# Changes to a nanobody against a Beijerinckia response regulator

The binder covers a surface made of helices, a strand and nearby loops on a response regulator transcription factor from Beijerinckia sp. L45. This patch mixes charged, polar and hydrophobic side chains. All structures and binding effects here come from computation, and none has been measured.

Target sequence: MVSVVLVEDDKAVREALRFSLAIEGFDILAYDSAEAFLRDDHALLSQCLVVDQQMPGMTGIDLVAALRKRECLIPSILITTWPRQALRMRAFQAGCRAILEKPLKGNVLSDCIHAAIREARSRPA

Starting nanobody, numbered sequentially along the chain: QVQLQESGGGLVQAGGSLRLSCAASGSSGSIADLGWYRQAPGKLRELVAAIEDDGDIQYADSVKGRFTISRDNAKNTVYLQMNSLKAEDTAVYYCNALVRYGGLYLAYWGQGTQVTVSS

Predicted starting complex, target first:
Amino acid sequence: MVSVVLVEDDKAVREALRFSLAIEGFDILAYDSAEAFLRDDHALLSQCLVVDQQMPGMTGIDLVAALRKRECLIPSILITTWPRQALRMRAFQAGCRAILEKPLKGNVLSDCIHAAIREARSRPA
Amino acid sequence: QVQLQESGGGLVQAGGSLRLSCAASGSSGSIADLGWYRQAPGKLRELVAAIEDDGDIQYADSVKGRFTISRDNAKNTVYLQMNSLKAEDTAVYYCNALVRYGGLYLAYWGQGTQVTVSS
């Protein structure tokens, strides 16, 4: 069972993504804020983070940066609209694995999650 | 898939110059950005300079006026001319490519090249 954290403040989007990813076989832990996720120690053991950039309080990039400061290396996928160069640079500097531009098409999110987890597991010894 | 090969690092005295180059090879996606990041011991990796496919450039404030990034699109090669080097510039410099696959961006990184500035 592949465990994934989803952080998305918009309830309709969060519920749609939770449902879609559950159909794909993922075990989803969903949060309506970065702060709510950071308070849940069990969630920090999940295999992948999917986080929306645009949120009140901590943004998706802020969350990833905070996780890296805590030495949490959870593979992190940022979802955003119109990722201009400055946003792309900040995201990857913070430690994001990938950026997915909205709207999400086909199985791109599911494929990206599987690839991120596979890459993390196959690191050279 | 994308492979990045850095060259040009080394030991140089303060006030000196080095030129880094990085060639990108591979058969995937379009390269949206090429650039350089650096990481000093005990510090987080930081952006040094990046250049977009259309020529837009971003520099870290700490290197503006001293470093110049350029790109040869025909060779998929990025260069960093580093002048007026300071001890604070000592770090491992990593070449970076951000490759776009439709709505997906992925980062590829080189192995790094050491730059050491002695005073």

At the start, the binder's CDR1 and CDR2 meet the target's helix at Gln85, Arg88 and Met89. Its CDR3 lies over target Phe92 and along the strand from Ala98 to Glu101.

## 1. E52D and D54N

Together, the CDR2 changes E52D and D54N are predicted to strengthen binding. The shorter Asp52 still rests against target Gln85 but lacks the salt bridge that Glu52 made with target Arg88. Binder Asp33 also loses its hydrogen bond to Gln85, and binder position 54 has no steady contact before or after. These contacts do not explain the gain, and neither change can be credited alone. This mutant becomes the working design.

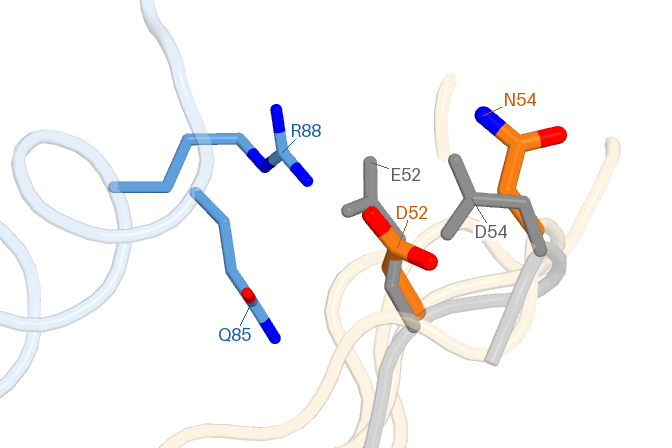
E52D and D54N near target Gln85 and Arg88, with old side chains in gray, new ones in orange and target residues in blue. Throughout, dashed lines are the polar contacts of just the one model drawn; the text counts only contacts that most of the models share.

## 2. D52Y

Predicted affinity decreases with D52Y. The ring reaches target Met89 as well as Gln85, while binder Asp53 gains a salt bridge to target Arg88 and binder Asn54 a hydrogen bond to Gln85. However, binder Asp56 loses its backbone hydrogen bond to Gln85, and binder Leu98 leaves Met89. The bulkier side chain may displace its neighbors, so Asp52 stays.

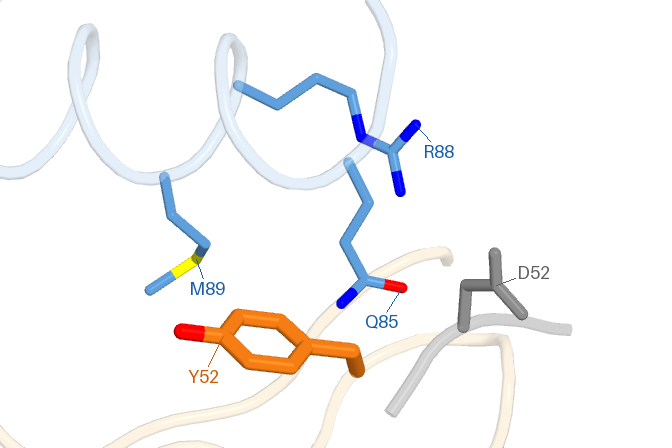
D52Y beside target Gln85, Arg88 and Met89.

## 3. D56E and Y105D

The pair D56E and Y105D is predicted to be strongly deleterious. In CDR2, Glu56 only grazes target Gln85, losing the backbone hydrogen bond. In CDR3, Asp105 keeps the backbone pairing with target Ile99 but gives up the tyrosine's packing against Pro83, Arg88, Phe92 and Ile99. Binder Arg100 also loses its salt bridge to target Glu101 and sits near the like-charged Arg88. Removing the ring is a plausible cause, though this mutant cannot separate the changes. Neither is kept.

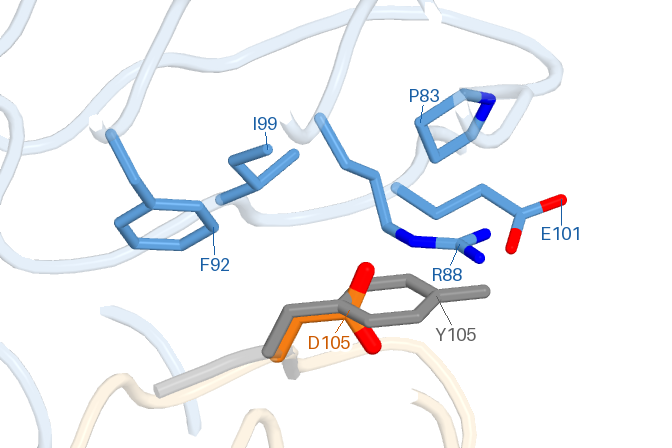
Y105D among target Pro83, Arg88, Phe92, Ile99 and Glu101.

## 4. S30P

S30P, in CDR1, is predicted to be beneficial. Neither serine nor proline makes steady contact with the target, but the backbone of binder Ala107 gains a hydrogen bond to target Arg97. Proline restricts the backbone and may steady the loop, an indirect effect that the contacts cannot confirm. Pro30 joins the working design.

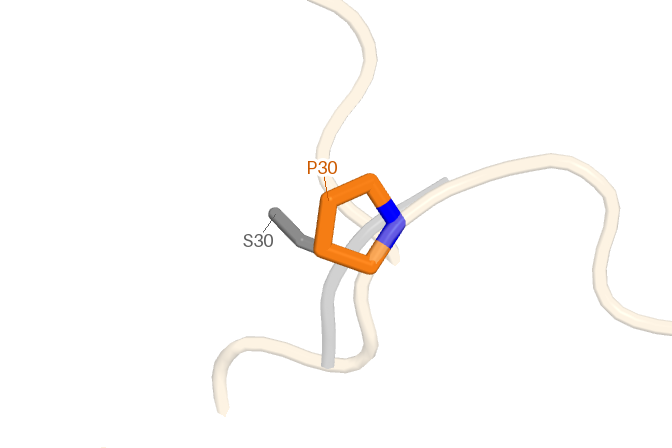
S30P, with no target residue close enough to be drawn.

## 5. Y105H

The change Y105H is predicted to weaken binding. Histidine retains the packing on target Arg88 and the backbone pairing with Ile99, but no longer packs against Pro83 or Ile99. The salt bridge from binder Arg100 to target Glu101 also goes. A smaller, more polar ring probably fills this partly hydrophobic site less well, and Tyr105 remains.

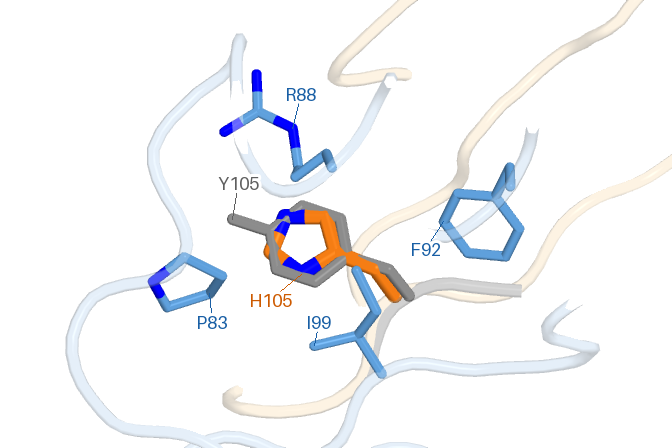
Y105H with target Pro83, Arg88, Phe92 and Ile99.

## 6. A107G

With A107G in CDR3, predicted affinity increases. Alanine lay against target Phe92 and hydrogen-bonded through its backbone to target Arg97. Glycine gives up the packing, keeps that bond and adds a backbone-to-backbone bond with Arg97, while binder Leu106 leaves target Ala98. Glycine's flexibility may let the main chain fit more closely here. The change is carried forward.

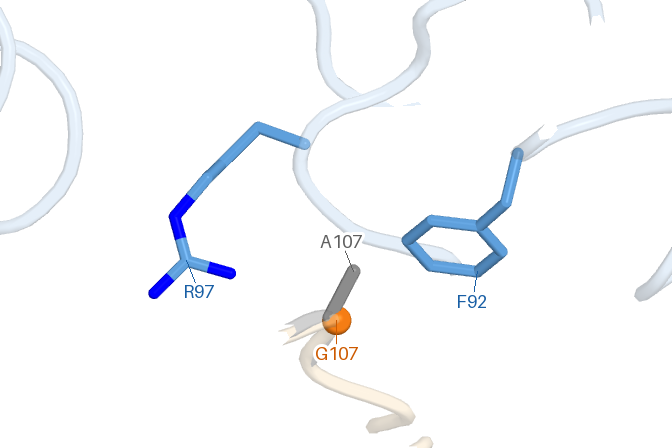
A107G next to target Phe92 and Arg97.

## 7. D56G

D56G is predicted to be neutral. The binder's hydrogen bond to target Gln85 comes from the backbone at this position, and glycine preserves it. The acidic side chain therefore seems to add little. The working design keeps Asp56.

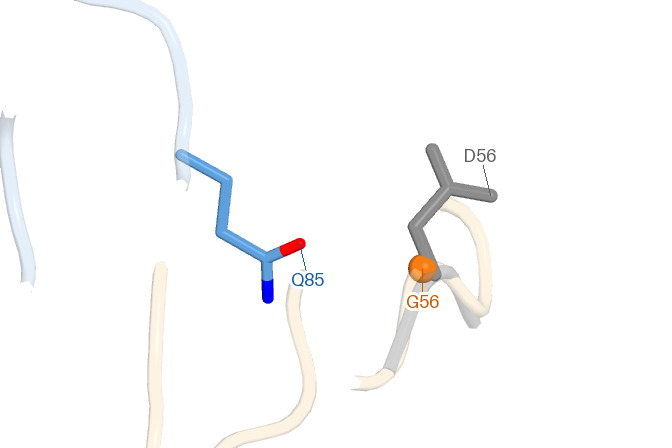
D56G beside target Gln85.

## 8. I57T

Predicted affinity holds about level with I57T in CDR2. Both side chains only brush target Gln85. Binder Gln58 trades a hydrogen bond to the backbone of target Ala86 for packing on Met89. Binder Gly107 loses its backbone pairing with target Arg97, which suggests that this bond alone may not explain glycine's advantage. The change is not adopted.

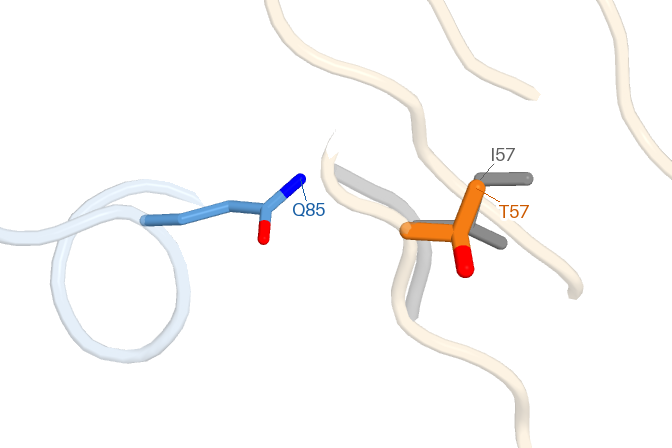
I57T near target Gln85.

## 9. L104W

In CDR3, L104W is predicted to be harmless but no more. Leucine contacts target Leu100 and Val108, and tryptophan extends this to Asp111, Cys112 and Ala115. Binder Leu106 picks up target Ala115 and Glu119, while binder Tyr105 gains target Glu101 and loses Pro83. There appears to be room for a large ring, but the broader contact brings no net gain. The binder keeps Leu104.

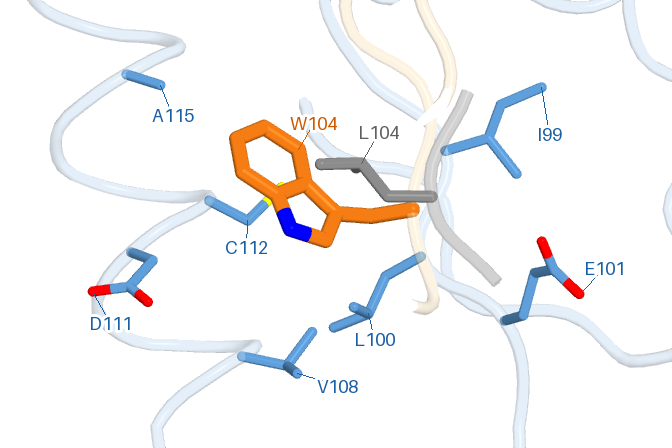
L104W with target Leu100, Val108, Asp111, Cys112 and Ala115.

## 10. I57F

The mutant I57F leaves predicted binding essentially unchanged. Phenylalanine makes only glancing contact with target Gln85, and binder Gln58 again loses its bond to target Ala86. Since small polar and large aromatic residues fare alike, this side chain probably matters little to the interface. Ile57 stays.

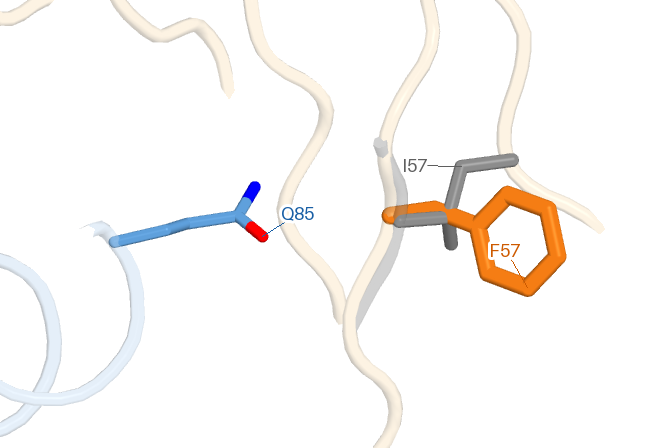
I57F near target Gln85.

## 11. A50T and G103N

Combining A50T in CDR2 with G103N in CDR3 is predicted to be harmful. Thr50 exchanges alanine's packing on target Met89 for a hydrogen bond to Gln85. Asn103 keeps the backbone pairing with target Glu101, packs against it and adds hydrogen bonds to the backbone of Glu101 and Pro103. Elsewhere, binder Asp33, Leu44 and Gln58 lose their contacts with target Met89, Lys69 and Ala86, respectively. The new polar bonds may not repay the lost packing, but the cost cannot be assigned to either change. Both are dropped.

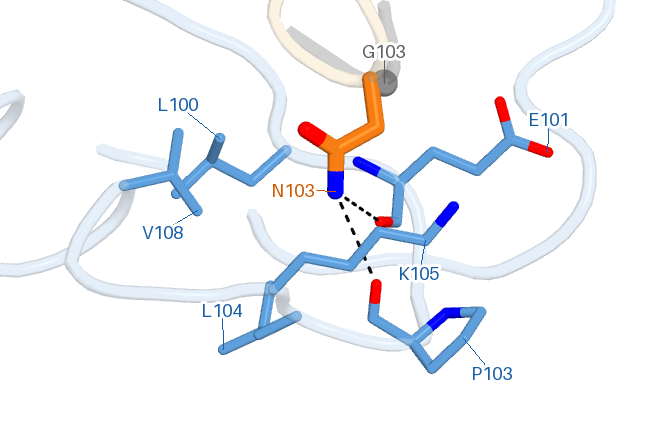
G103N with target Glu101, Pro103 and their neighbors.

## 12. Y105K and G107L

Y105K with G107L is predicted to weaken binding severely. The complex has no reliable modelled arrangement, so new contacts cannot be read. Lysine would replace the ring with a positive charge near target Arg88, and leucine would add bulk where the binder's backbone meets target Arg97. Either could be responsible, and neither is retained.

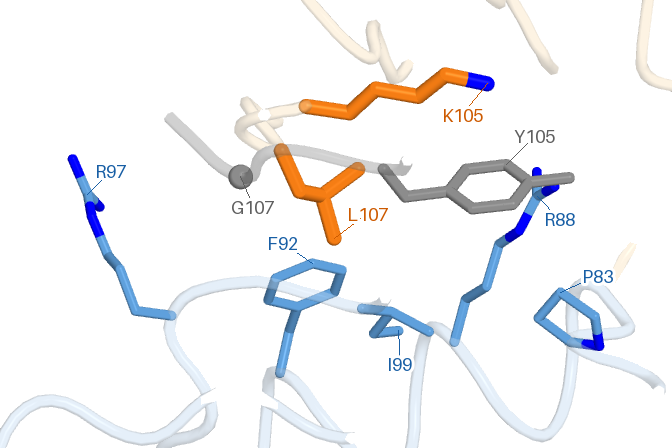
Y105K and G107L with target Pro83, Arg88, Phe92, Arg97 and Ile99.

## 13. L104P

Predicted affinity falls sharply with L104P. Proline still touches target Leu100 and Val108 and also reaches Cys112, but neighboring binder Gly103 loses its backbone pairing with target Glu101. Binder Leu44 and Gln58 lose their contacts with target Lys69 and Ala86 too. Because tryptophan is tolerated here, the likely problem is proline's rigid backbone distorting CDR3 along the strand. The working design is unchanged.

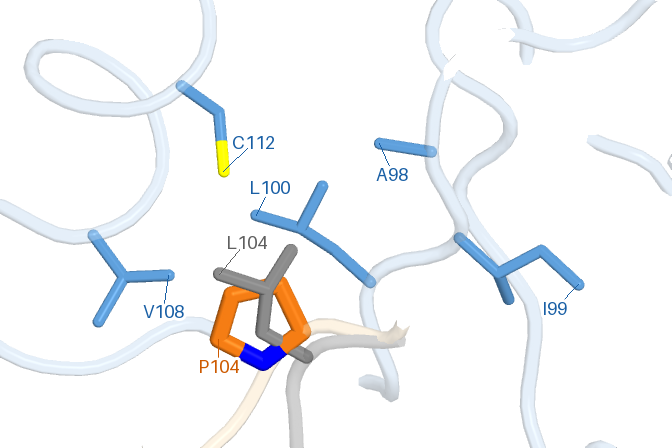
L104P with target Ala98, Ile99, Leu100, Val108 and Cys112.

## 14. D33V and I57P

D33V in CDR1, together with I57P, is predicted to be highly deleterious. Valine lies against target Arg88, Met89 and Phe92 but cannot form aspartate's salt bridge with Arg88. Pro57 has no steady target contact. The binder shifts: its Tyr37 moves a hydrogen bond from the backbone of target Met89 to that of Phe92 and leaves Gln93. Binder Leu44 slides from target Lys69 to Glu71, and binder Leu47 gains target Phe92. The pair is set aside.

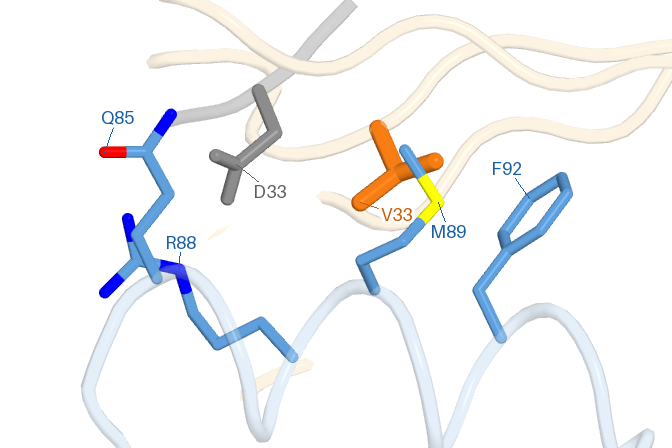
D33V with target Gln85, Arg88, Met89 and Phe92.

## 15. D33V

On its own, D33V is also predicted to weaken binding greatly. The salt bridge to target Arg88 disappears, and the binder shifts with the same rearrangement of framework Tyr37, Leu44 and Leu47. This change is thus enough to do the damage without I57P. The charge pair probably holds the binder in register in a way that extra hydrophobic contact cannot, and Asp33 stays.

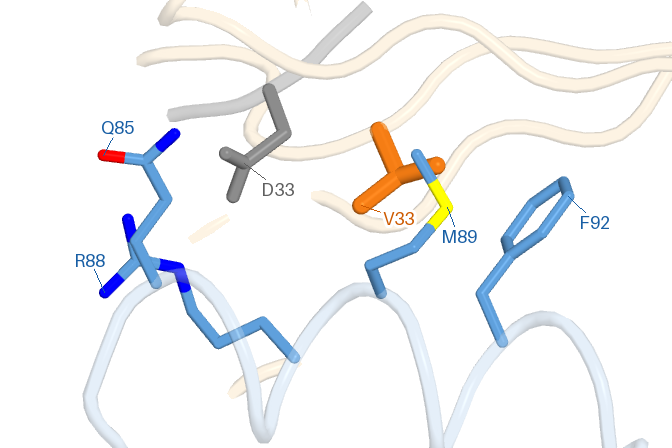
D33V as a single change, beside target Gln85, Arg88, Met89 and Phe92.

## 16. Y105E

A large decrease in predicted affinity follows Y105E. No dependable docked structure emerges, so the explanation rests on tyrosine's former contacts. Glutamate could in principle pair with target Arg88, but it offers no flat surface for Pro83 and Ile99. The site seems to need ring packing more than an opposite charge. The change is discarded.

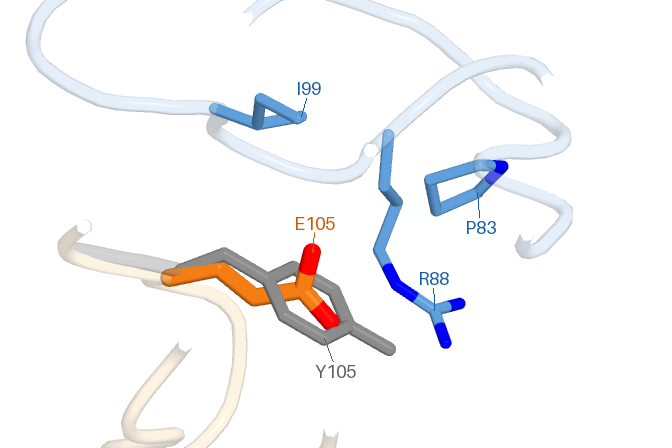
Y105E with target Pro83, Arg88 and Ile99.

## 17. Y105F

Y105F is predicted to be neutral for binding. Phenylalanine preserves the packing on target Pro83, Arg88 and Ile99 and the backbone pairing with Ile99. Binder Gln58 swaps its bond to target Ala86 for contact with Met89. The hydroxyl appears dispensable, pointing to the large, nonpolar ring as the useful feature. Tyr105 is retained.

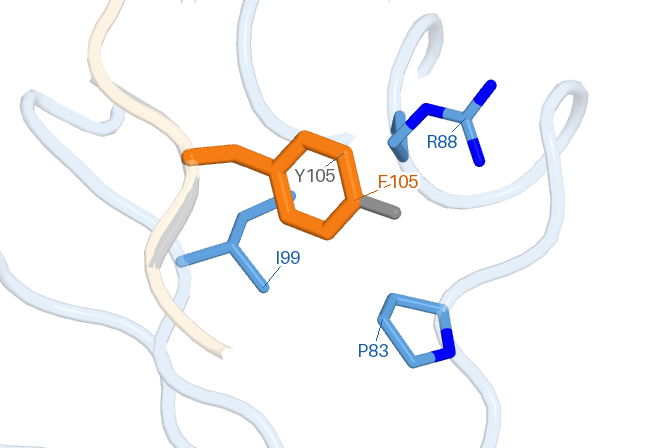
Y105F with target Pro83, Arg88 and Ile99.

## What this target wants from a binder

The best design carries S30P, E52D, D54N and A107G, and is predicted to bind far more strongly than the starting nanobody, with a confidently modelled interface.

Final sequence: QVQLQESGGGLVQAGGSLRLSCAASGSSGPIADLGWYRQAPGKLRELVAAIDDNGDIQYADSVKGRFTISRDNAKNTVYLQMNSLKAEDTAVYYCNALVRYGGLYLGYWGQGTQVTVSS

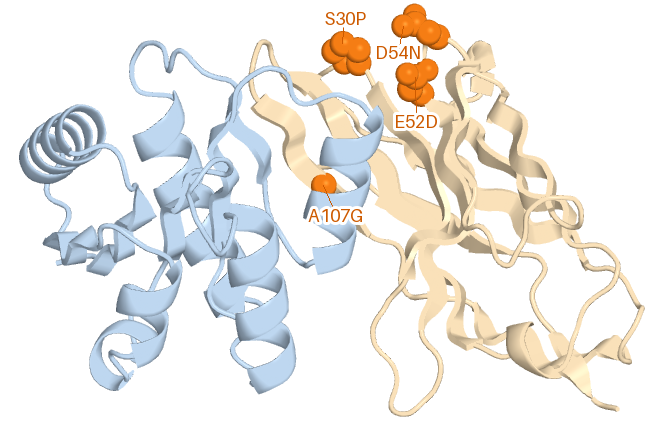
The whole final complex, with the target in pale blue, the binder in pale orange and side chains that differ from the start as orange spheres.

The predictions favor two anchors around target Arg88: an acidic side chain at binder position 33, and tyrosine or phenylalanine at binder position 105, which also covers target Pro83 and Ile99. They favor a CDR3 whose backbone pairs with the target at Glu101, Ile99 and Arg97 through binder positions 103, 105 and 107, with glycine preferred over alanine at 107. Leucine or tryptophan at binder position 104 suits target Leu100 and Val108.

Binder Arg100 bridges to target Glu101, while binder Tyr37, Leu47, Ala50, Leu98 and Trp109 cover the helix around target Met89 and Phe92, though none is tested alone. Away from the anchors, the predictions favor Pro30 and the Asp52 and Asn54 pair in the binder, and they tolerate glycine at 56 and threonine or phenylalanine at 57.

They disfavor valine at binder position 33, tyrosine at 52, proline at 104, and histidine or a charged residue at 105. Added contacts bring no predicted benefit in these mutants when they come at the expense of an anchor or the shape of CDR3.